# Fitting a nanobody to a DUF1904 family protein

The surface this nanobody covers on its target, a DUF1904 family protein from Spiroplasma, is mostly helical, with leucines lying among charged side chains and neighbouring polar loops.

Target sequence: MPIFSFRGVPEEKVREYYNKVDEIGKLINANVKKIVFWFEPYKLIGDSRQENAILVKVDWIGRPLKQELLAKHIQENFSNYSDNIYVQFNEVNNFLYLNGVCVG

Starting binder sequence: QLQLVESGGGLVQAGGSMRLSCAASGSISDYLMGWHRQAPGKQRELVAAIYGTLWAYDDSVKGRFTISRDNTKNTVYLQMNSLKVEDTAVYYCARSKGGYEDPDYWGQGTQVTVSS

Modelled complex:
């Protein structure tokens, strides 16, 4: 189950990006019903030169080449909002449980 | 049923170039298209993929291979430059529709042999 966490971007823009979830599912070969977005209203602590930084974290099982495809897709979607778009992939196992049932 | 037919393979000297084509019997415009290869005794591996305006390459072929497509001809291409002996494999074109599924259609494959 791919889990996306968005920092440094307005909630409205995260919602707009979710409207592309079918495209994301095709891009990464994932079931769209298992794609989850979290909006994280965190403040960046740092130099003012970093004030527009976006961080997108993706927790997923990973697939060959799909990380680069997805990172480029995220970059294109948010390029008008920041010159500093970070995409971090965290590879996870498939032991995700919903209400006590493994949903992978 | 969609059919994928690869062509353009053959024998080439190391350092040479070759262009593979994959003709589809139907539309590919909304699908992830990929080139996979299988060397003798090895597992099939994805080496290049294209979706819309986005592409990605395996590190072993980056800078040497270029994937492209022509949606009006329903054709995917693989331009292979600076070929190495380790590029010797059967090359397969494949289409993915998304979800959990691996490619839903495969071509028959075309042999690429790189001699030293």
């Amino acid at each position: 189950m791919p889990i996306f966490s968005f920092r440094g971007v307005p909630e409205e823009k995260v919602r707009e990006y979710y409207n592309k979830v079918d495209e994301i599912g095709k891009l990464i070969n994932a079931n769209v019903k298992k794609i989850v977005f979290w909006f994280e209203p965190y403040k960046l602590i740092g130099d003012s030169r970093q004030e527009n930084a976006i961080l997108v974290k993706v927790d997923w099982i990973g697939r060959p080449l799909k990380q680069e495809l997805l990172a480029k897709h995220i970059q294109e979607n948010f390029s008008n909002y920041s010159d500093n778009i970070y995409v971090q992939f965290n590879e996870v196992n498939n032991f995700l449980y919903l209400n006590g049932v493994c949903v992978g | 049923q969609l059919q994928l037919v690869e062509s353009g393979g053959g024998l080439v000297q190391a350092g040479g170039s070759m262009r593979l084509s994959c003709a589809a019997s139907g539309s590919i415009s909304d699908y992830l298209m990929g080139w996979h290869r299988q060397a003798p005794g090895k597992q099939r591996e994805l080496v290049a993929a294209i979706y819309g305006t986005l592409w990605a390459y395996d590190d072993s072929v980056k800078g040497r291979f270029t994937i492209s497509r022509d949606n009006t001809k329903n054709t995917v291409y693989l331009q292979m430059n600076s070929l190495k002996v380790e590029d010797t494999a059967v090359y397969y074109c494949a289409r993915s529709k998304g979800g959990y599924e691996d490619p839903d259609y495969w071509g028959q494959g075309t042999q690429v042999t790189v001699s030293s």

Numbering runs sequentially along each chain, without an antibody scheme. All structures and binding outcomes here are computed rather than measured.

Initially, the binder's CDR2 loop lies against the target's helices, CDR1 touches target Leu27, and CDR3 reaches target Asn29, Asn31 and Lys34. Each variant makes replacements in the working design, the best binder so far, and is compared with it.

## Variant 1

Would the binder be expected to bind better or worse after A56K+Y57W?

Result: Worse, apparently. In CDR2, Ala56 nestles against target Leu65, Glu68 and Leu69, while Tyr57 grazes the first two. The variant cannot be placed reliably. Lysine may crowd the helix, but neither replacement is tested alone.

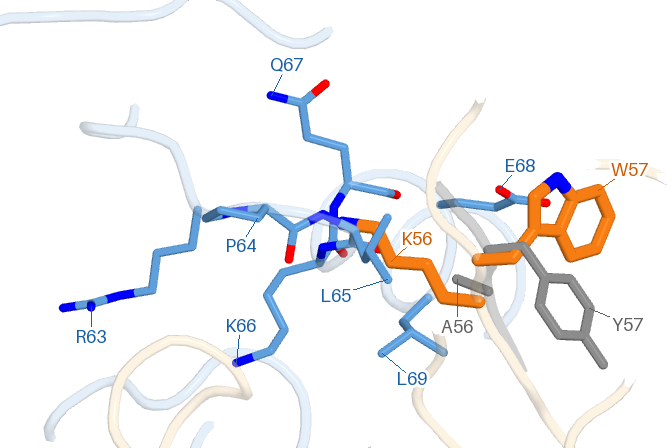
A56K+Y57W on the earlier pose near target Leu65, Glu68 and Leu69, with old side chains gray, new ones orange and target residues blue. Only one of the repeated predictions is pictured each time, with dashes for its possible hydrogen bonds; a bond that most other predictions lack is treated as absent in the text.

## Variant 2

Is the P103F variant predicted to bind more tightly or more loosely?

Result: Far more tightly, and it becomes the working design. Pro103 in CDR3 has no stable contact, and phenylalanine only brushes target Asn29, whose hydrogen bond with binder Gly99 gives way to one with binder Ser96. Removing proline's backbone constraint may let the loop settle better.

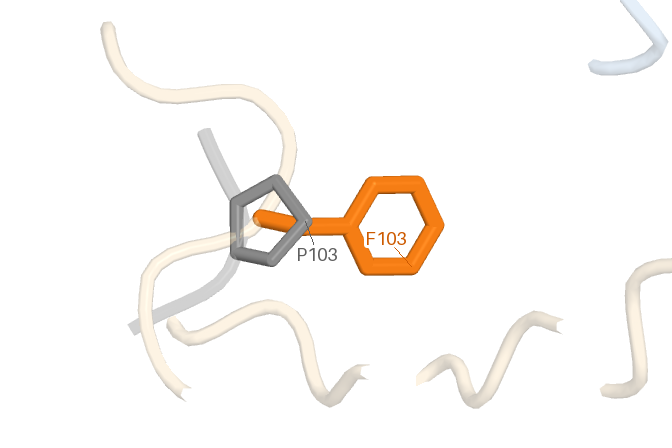
P103F, with no target residue close enough to draw.

## Variant 3

Does L54P make this a better binder in the model?

Result: No, a far worse one. Leu54 in CDR2 rests against target Lys72 and His73, and with proline no dependable pose emerges. Proline probably sacrifices that packing and distorts the backbone.

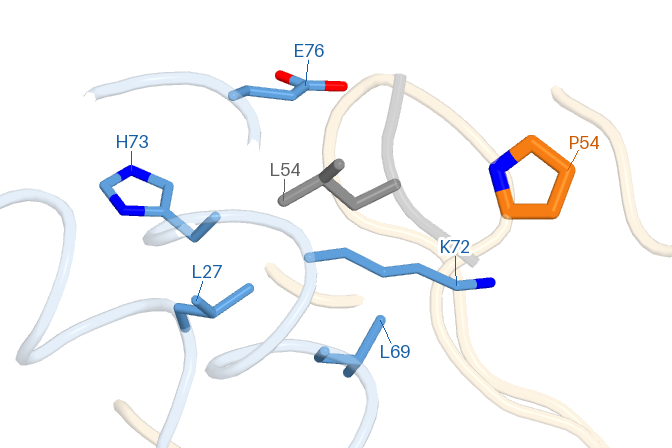
L54P on the earlier pose near target Lys72 and His73.

## Variant 4

Is F103L bad news for predicted binding?

Result: No, it's neutral news, and Phe103 stays. Leucine loses the light touch on target Asn29, and binder Ser96 loses its hydrogen bond there. Neither that bond nor the aromatic ring seems essential.

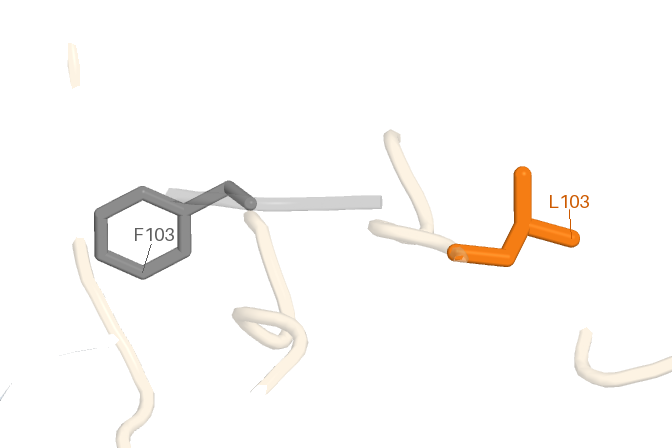
F103L, with the old binder laid onto the new pose.

## Variant 5

Would predicted binding be better or worse after A56G?

Result: Far worse. Glycine only skims target Leu65, Glu68 and Leu69, and a new backbone hydrogen bond between binder Tyr57 and target Glu68 does not compensate. Alanine's methyl group appears to fill a small, largely hydrophobic space.

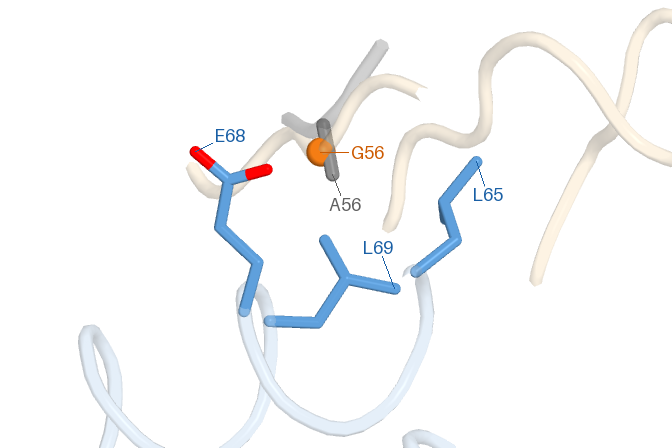
A56G beside target Leu65, Glu68 and Leu69.

## Variant 6

Does E101D tighten or loosen modelled binding?

Result: Neither; it is about the same, and Glu101 stays. Both versions of this CDR3 residue make a backbone hydrogen bond to target Asn29, which may explain why side-chain length matters little.

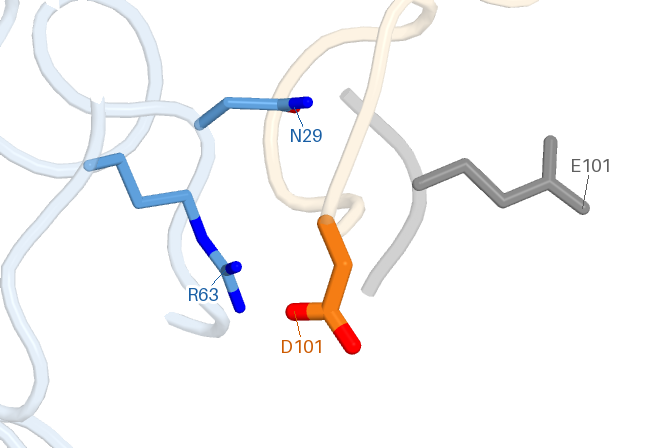
E101D beside target Asn29 and Arg63.

## Variant 7

Is D104A predicted to make a better binder?

Result: Yes, and it joins the working design. Neither aspartate nor alanine at this CDR3 position touches the target consistently, so contacts do not explain the gain.

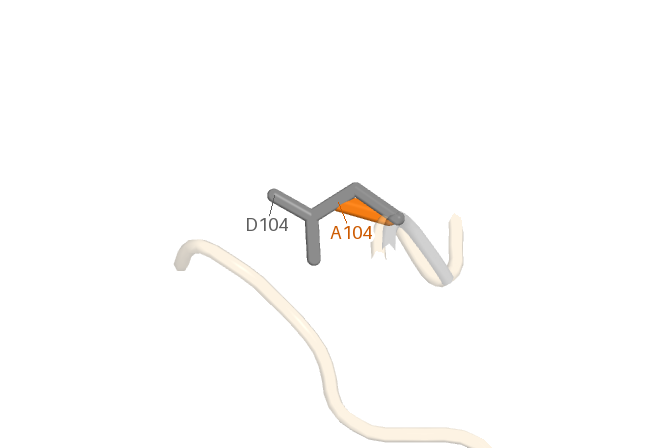
D104A, with no target residue near enough to show.

## Variant 8

Does L32R spell trouble for binding?

Result: Yes, predicted binding suffers greatly. Leu32 in CDR1 lightly touches target Lys26, Leu27, Asn29, Lys66 and Leu69, while arginine leaves the pose uncertain. A long, positive side chain probably fits poorly among leucines and lysines.

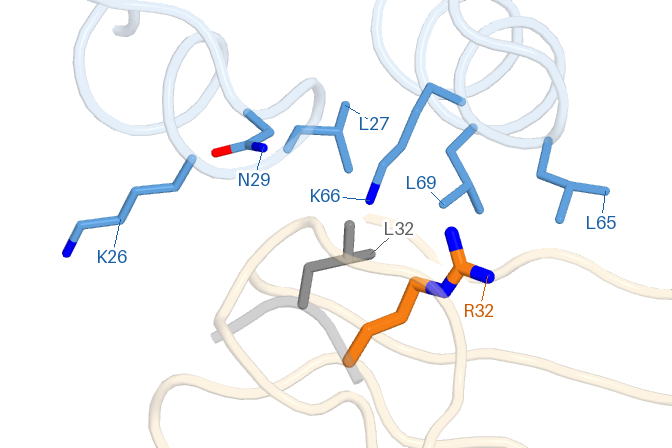
L32R among target Lys26, Leu27, Lys66 and Leu69.

## Variant 9

Should we expect better or worse binding after L54V+D58Y?

Result: Worse. In CDR2, Val54 keeps leucine's contacts with target Lys72 and His73 and adds Leu69, while position 58 still grazes target Leu65. Binder Thr53 and Tyr100 gain hydrogen bonds, but Ser96 loses its own, and binder Asp30 approaches the like-charged target Asp22. Repulsion could contribute, though neither replacement can be singled out.

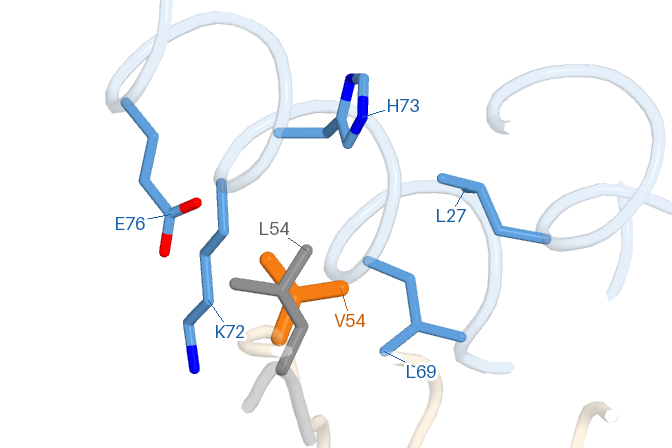
L54V beside target Leu69, Lys72 and His73.

## Variant 10

Is A49D+W55Y predicted to hold the target more tightly or more loosely?

Result: Far more loosely. In CDR2, Ala49 brushes target Leu65 and Leu69, and Trp55 makes a backbone hydrogen bond to target Lys72. The variant finds no convincing pose. Burying a charge beside leucines is a plausible cause, but is not isolated here.

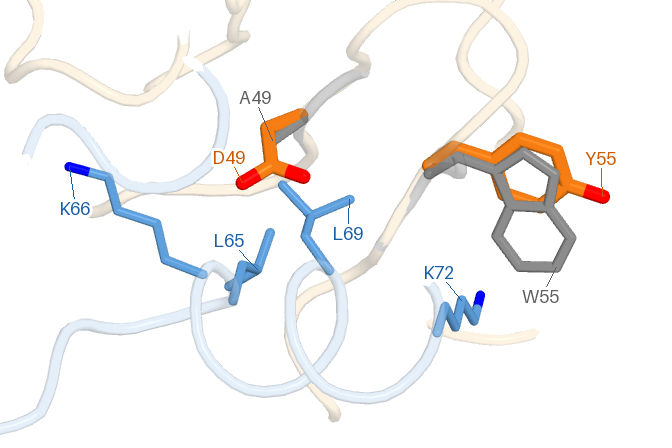
A49D+W55Y on the earlier pose near target Leu65, Leu69 and Lys72.

## Variant 11

Does W55T improve predicted binding?

Result: No, it's much the same, and Trp55 stays. Threonine keeps the backbone hydrogen bond to target Lys72, suggesting that the large ring is dispensable. Elsewhere, binder Tyr100 settles against target Ala30 and Asn31, and target Asn29 bonds to binder Glu101 instead of Ser96.

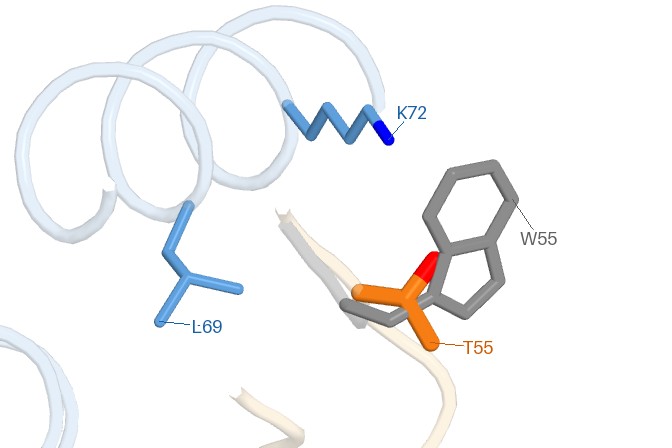
W55T beside target Leu69 and Lys72.

## Variant 12

Is S96G+K97E bad news for binding?

Result: No, good news: predicted binding rises, and both replacements join the working design. In CDR3, Gly96 trades serine's hydrogen bond to target Asn29 for a light touch, and Glu97 grazes the same residue, whereas lysine had no lasting contact. Binder Glu101 gains a salt bridge with target Lys34. A more flexible, more negative loop may suit this lysine-rich surface, but the credit belongs to the pair.

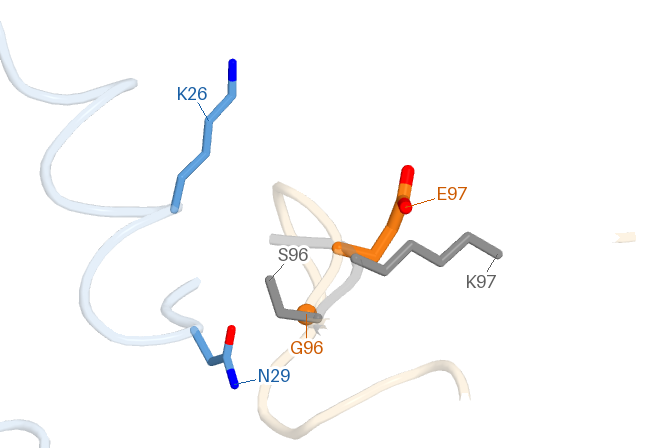
S96G+K97E near target Lys26 and Asn29.

## Variant 13

Would modelled binding be better or worse after A56R+E101Y?

Result: Far worse, with no trustworthy pose. Arginine probably overfills alanine's space against target Leu65, Glu68 and Leu69, and tyrosine cannot keep the salt bridge to target Lys34. Either or both could be responsible.

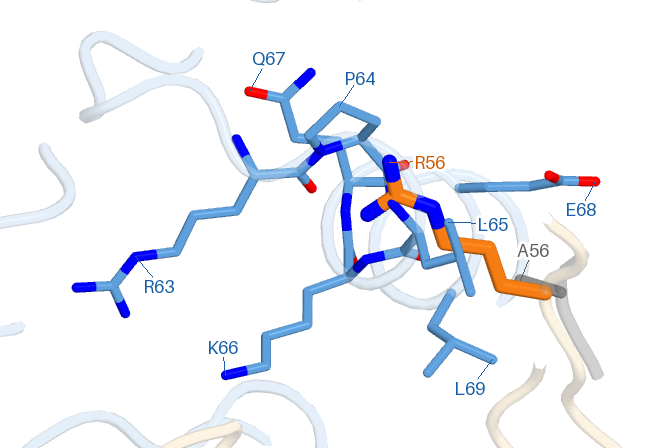
A56R on the earlier pose near target Leu65, Glu68 and Leu69.

## Variant 14

Is the L54M variant expected to bind more tightly or more loosely?

Result: More loosely. Methionine still lies against target Lys72 and His73 and also reaches Glu76, so lost contact is not the explanation. Leucine's branched, less flexible shape may simply fit better.

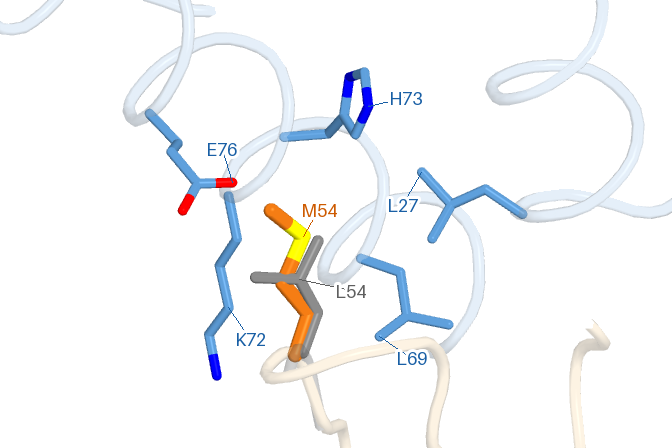
L54M beside target Lys72, His73 and Glu76.

## Variant 15

Does D58M+F103S make a better binder in the model?

Result: No, a similar one, and neither replacement is kept. Methionine, like aspartate, only skims target Leu65. Serine turns phenylalanine's faint contact with target Asn29 into a backbone hydrogen bond, and binder Glu97 and Gly98 also bond there. Again, position 103 seems not to need a ring.

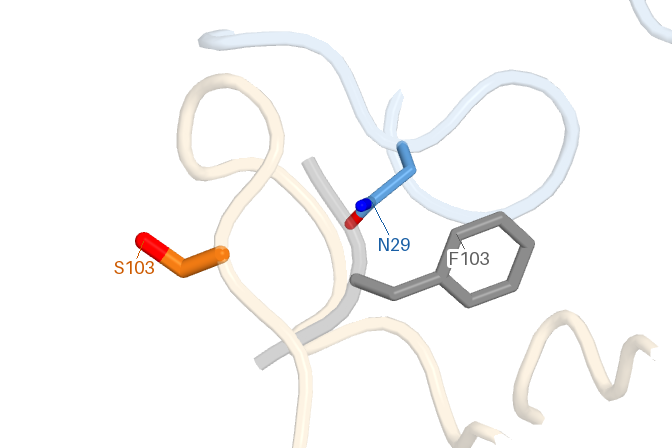
F103S near target Asn29, with the old binder laid onto the new pose.

## Variant 16

Is L54G a setback for binding?

Result: Yes, predicted binding falls steeply, and the pose becomes uncertain. Glycine removes the side chain that rests on target Lys72 and His73, and may also loosen CDR2.

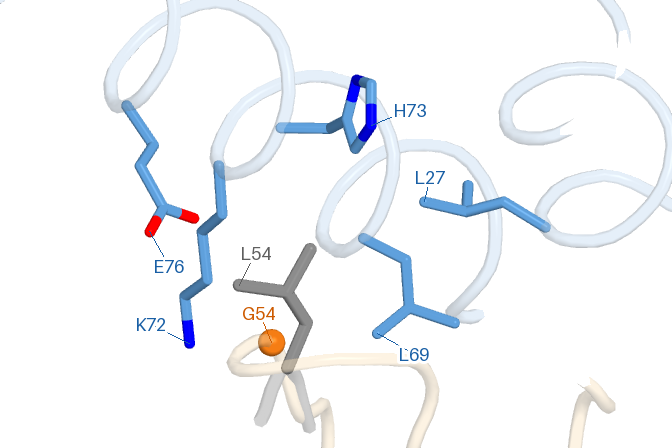
L54G near target Lys72 and His73.

## Variant 17

Would the binder bind better or worse after D102E?

Result: Neither; it is predicted to be similar, and Asp102 stays. This CDR3 position keeps its slight contact with target Asn29 but leaves Lys66. Binder Glu101 switches its salt bridge from target Lys34 to Arg63 and adds a backbone hydrogen bond to target Lys66, apparently an even trade.

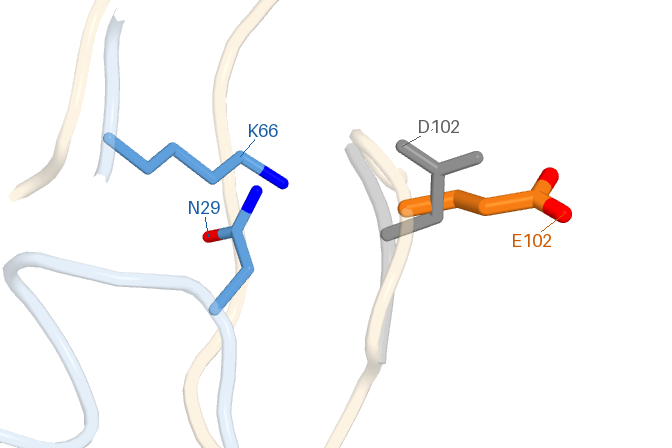
D102E near target Asn29 and Lys66.

## Variant 18

Does F103Y tighten or loosen predicted binding?

Result: It loosens it. Both rings brush target Asn29 and Lys66. Binder Gly98 and Gly99 gain backbone hydrogen bonds to target Asn29 and Ala30, and binder Glu101 again switches from target Lys34 to Arg63. That switch also accompanies the neutral D102E, so contacts offer no clear explanation.

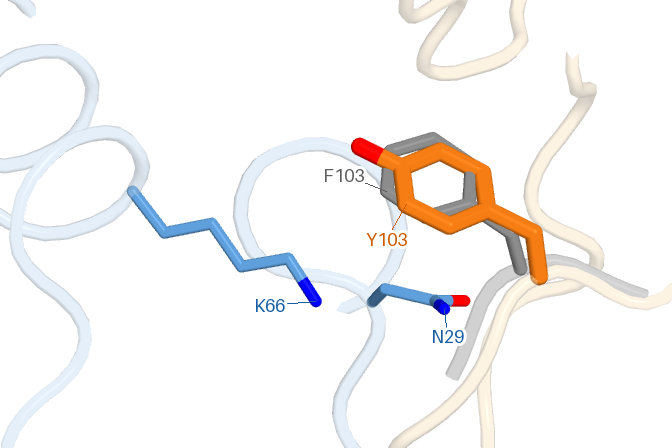
F103Y near target Asn29 and Lys66.

## Variant 19

Is Y51H expected to make a better binder?

Result: No, a worse one. Tyr51 in CDR2 spans target Glu23, Lys26 and Leu27. Histidine loses Glu23, although binder Leu54 gains contact with target Leu27. The smaller ring probably covers this helix less well.

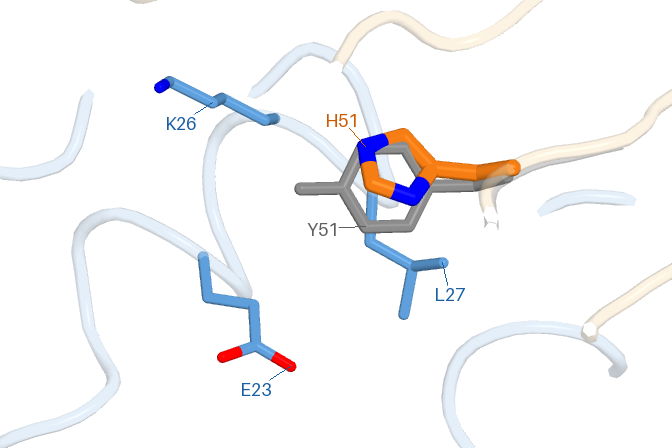
Y51H beside target Glu23, Lys26 and Leu27.

## What this target wants from a binder

The best design carries S96G+K97E+P103F+D104A. It is predicted to bind far better than the start, with a confidently modelled interface.

Final binder sequence: QLQLVESGGGLVQAGGSMRLSCAASGSISDYLMGWHRQAPGKQRELVAAIYGTLWAYDDSVKGRFTISRDNTKNTVYLQMNSLKVEDTAVYYCARGEGGYEDFAYWGQGTQVTVSS

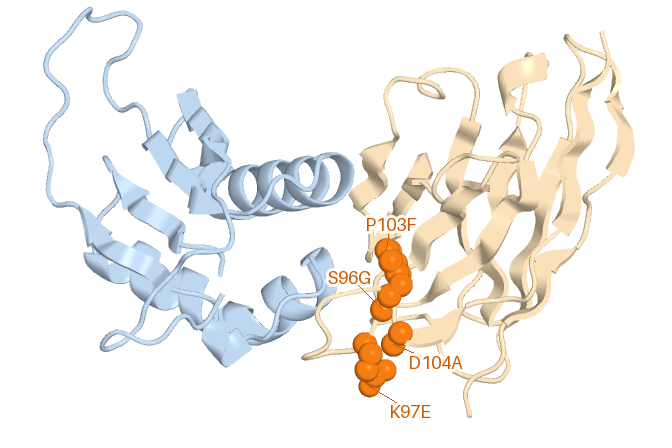
The final complex, with the target pale blue, the binder pale orange and side chains that differ from the start as orange spheres.

The predictions favor a closely fitted CDR2: tyrosine at 51 across target Glu23, Lys26 and Leu27, leucine at 54 against target Lys72 and His73, and alanine at 56 against target Leu65, Glu68 and Leu69. Position 55 makes a backbone bond and accepts threonine. Around this core, framework Leu46 meets target Leu65, while binder Asp30, Lys62 and Glu101 form salt bridges with target Lys26, Glu68 and Lys34, respectively.

In CDR3, they favor Gly96 together with Glu97, alanine at 104, and phenylalanine or leucine over proline at 103, although these residues hardly contact the target. They disfavor tyrosine at 103, arginine at 32, histidine at 51, glycine at 56, and proline, glycine or methionine at 54. Valine at 54, aspartate at 49 and long positive side chains at 56 also look unfavorable, though that evidence comes only from paired replacements.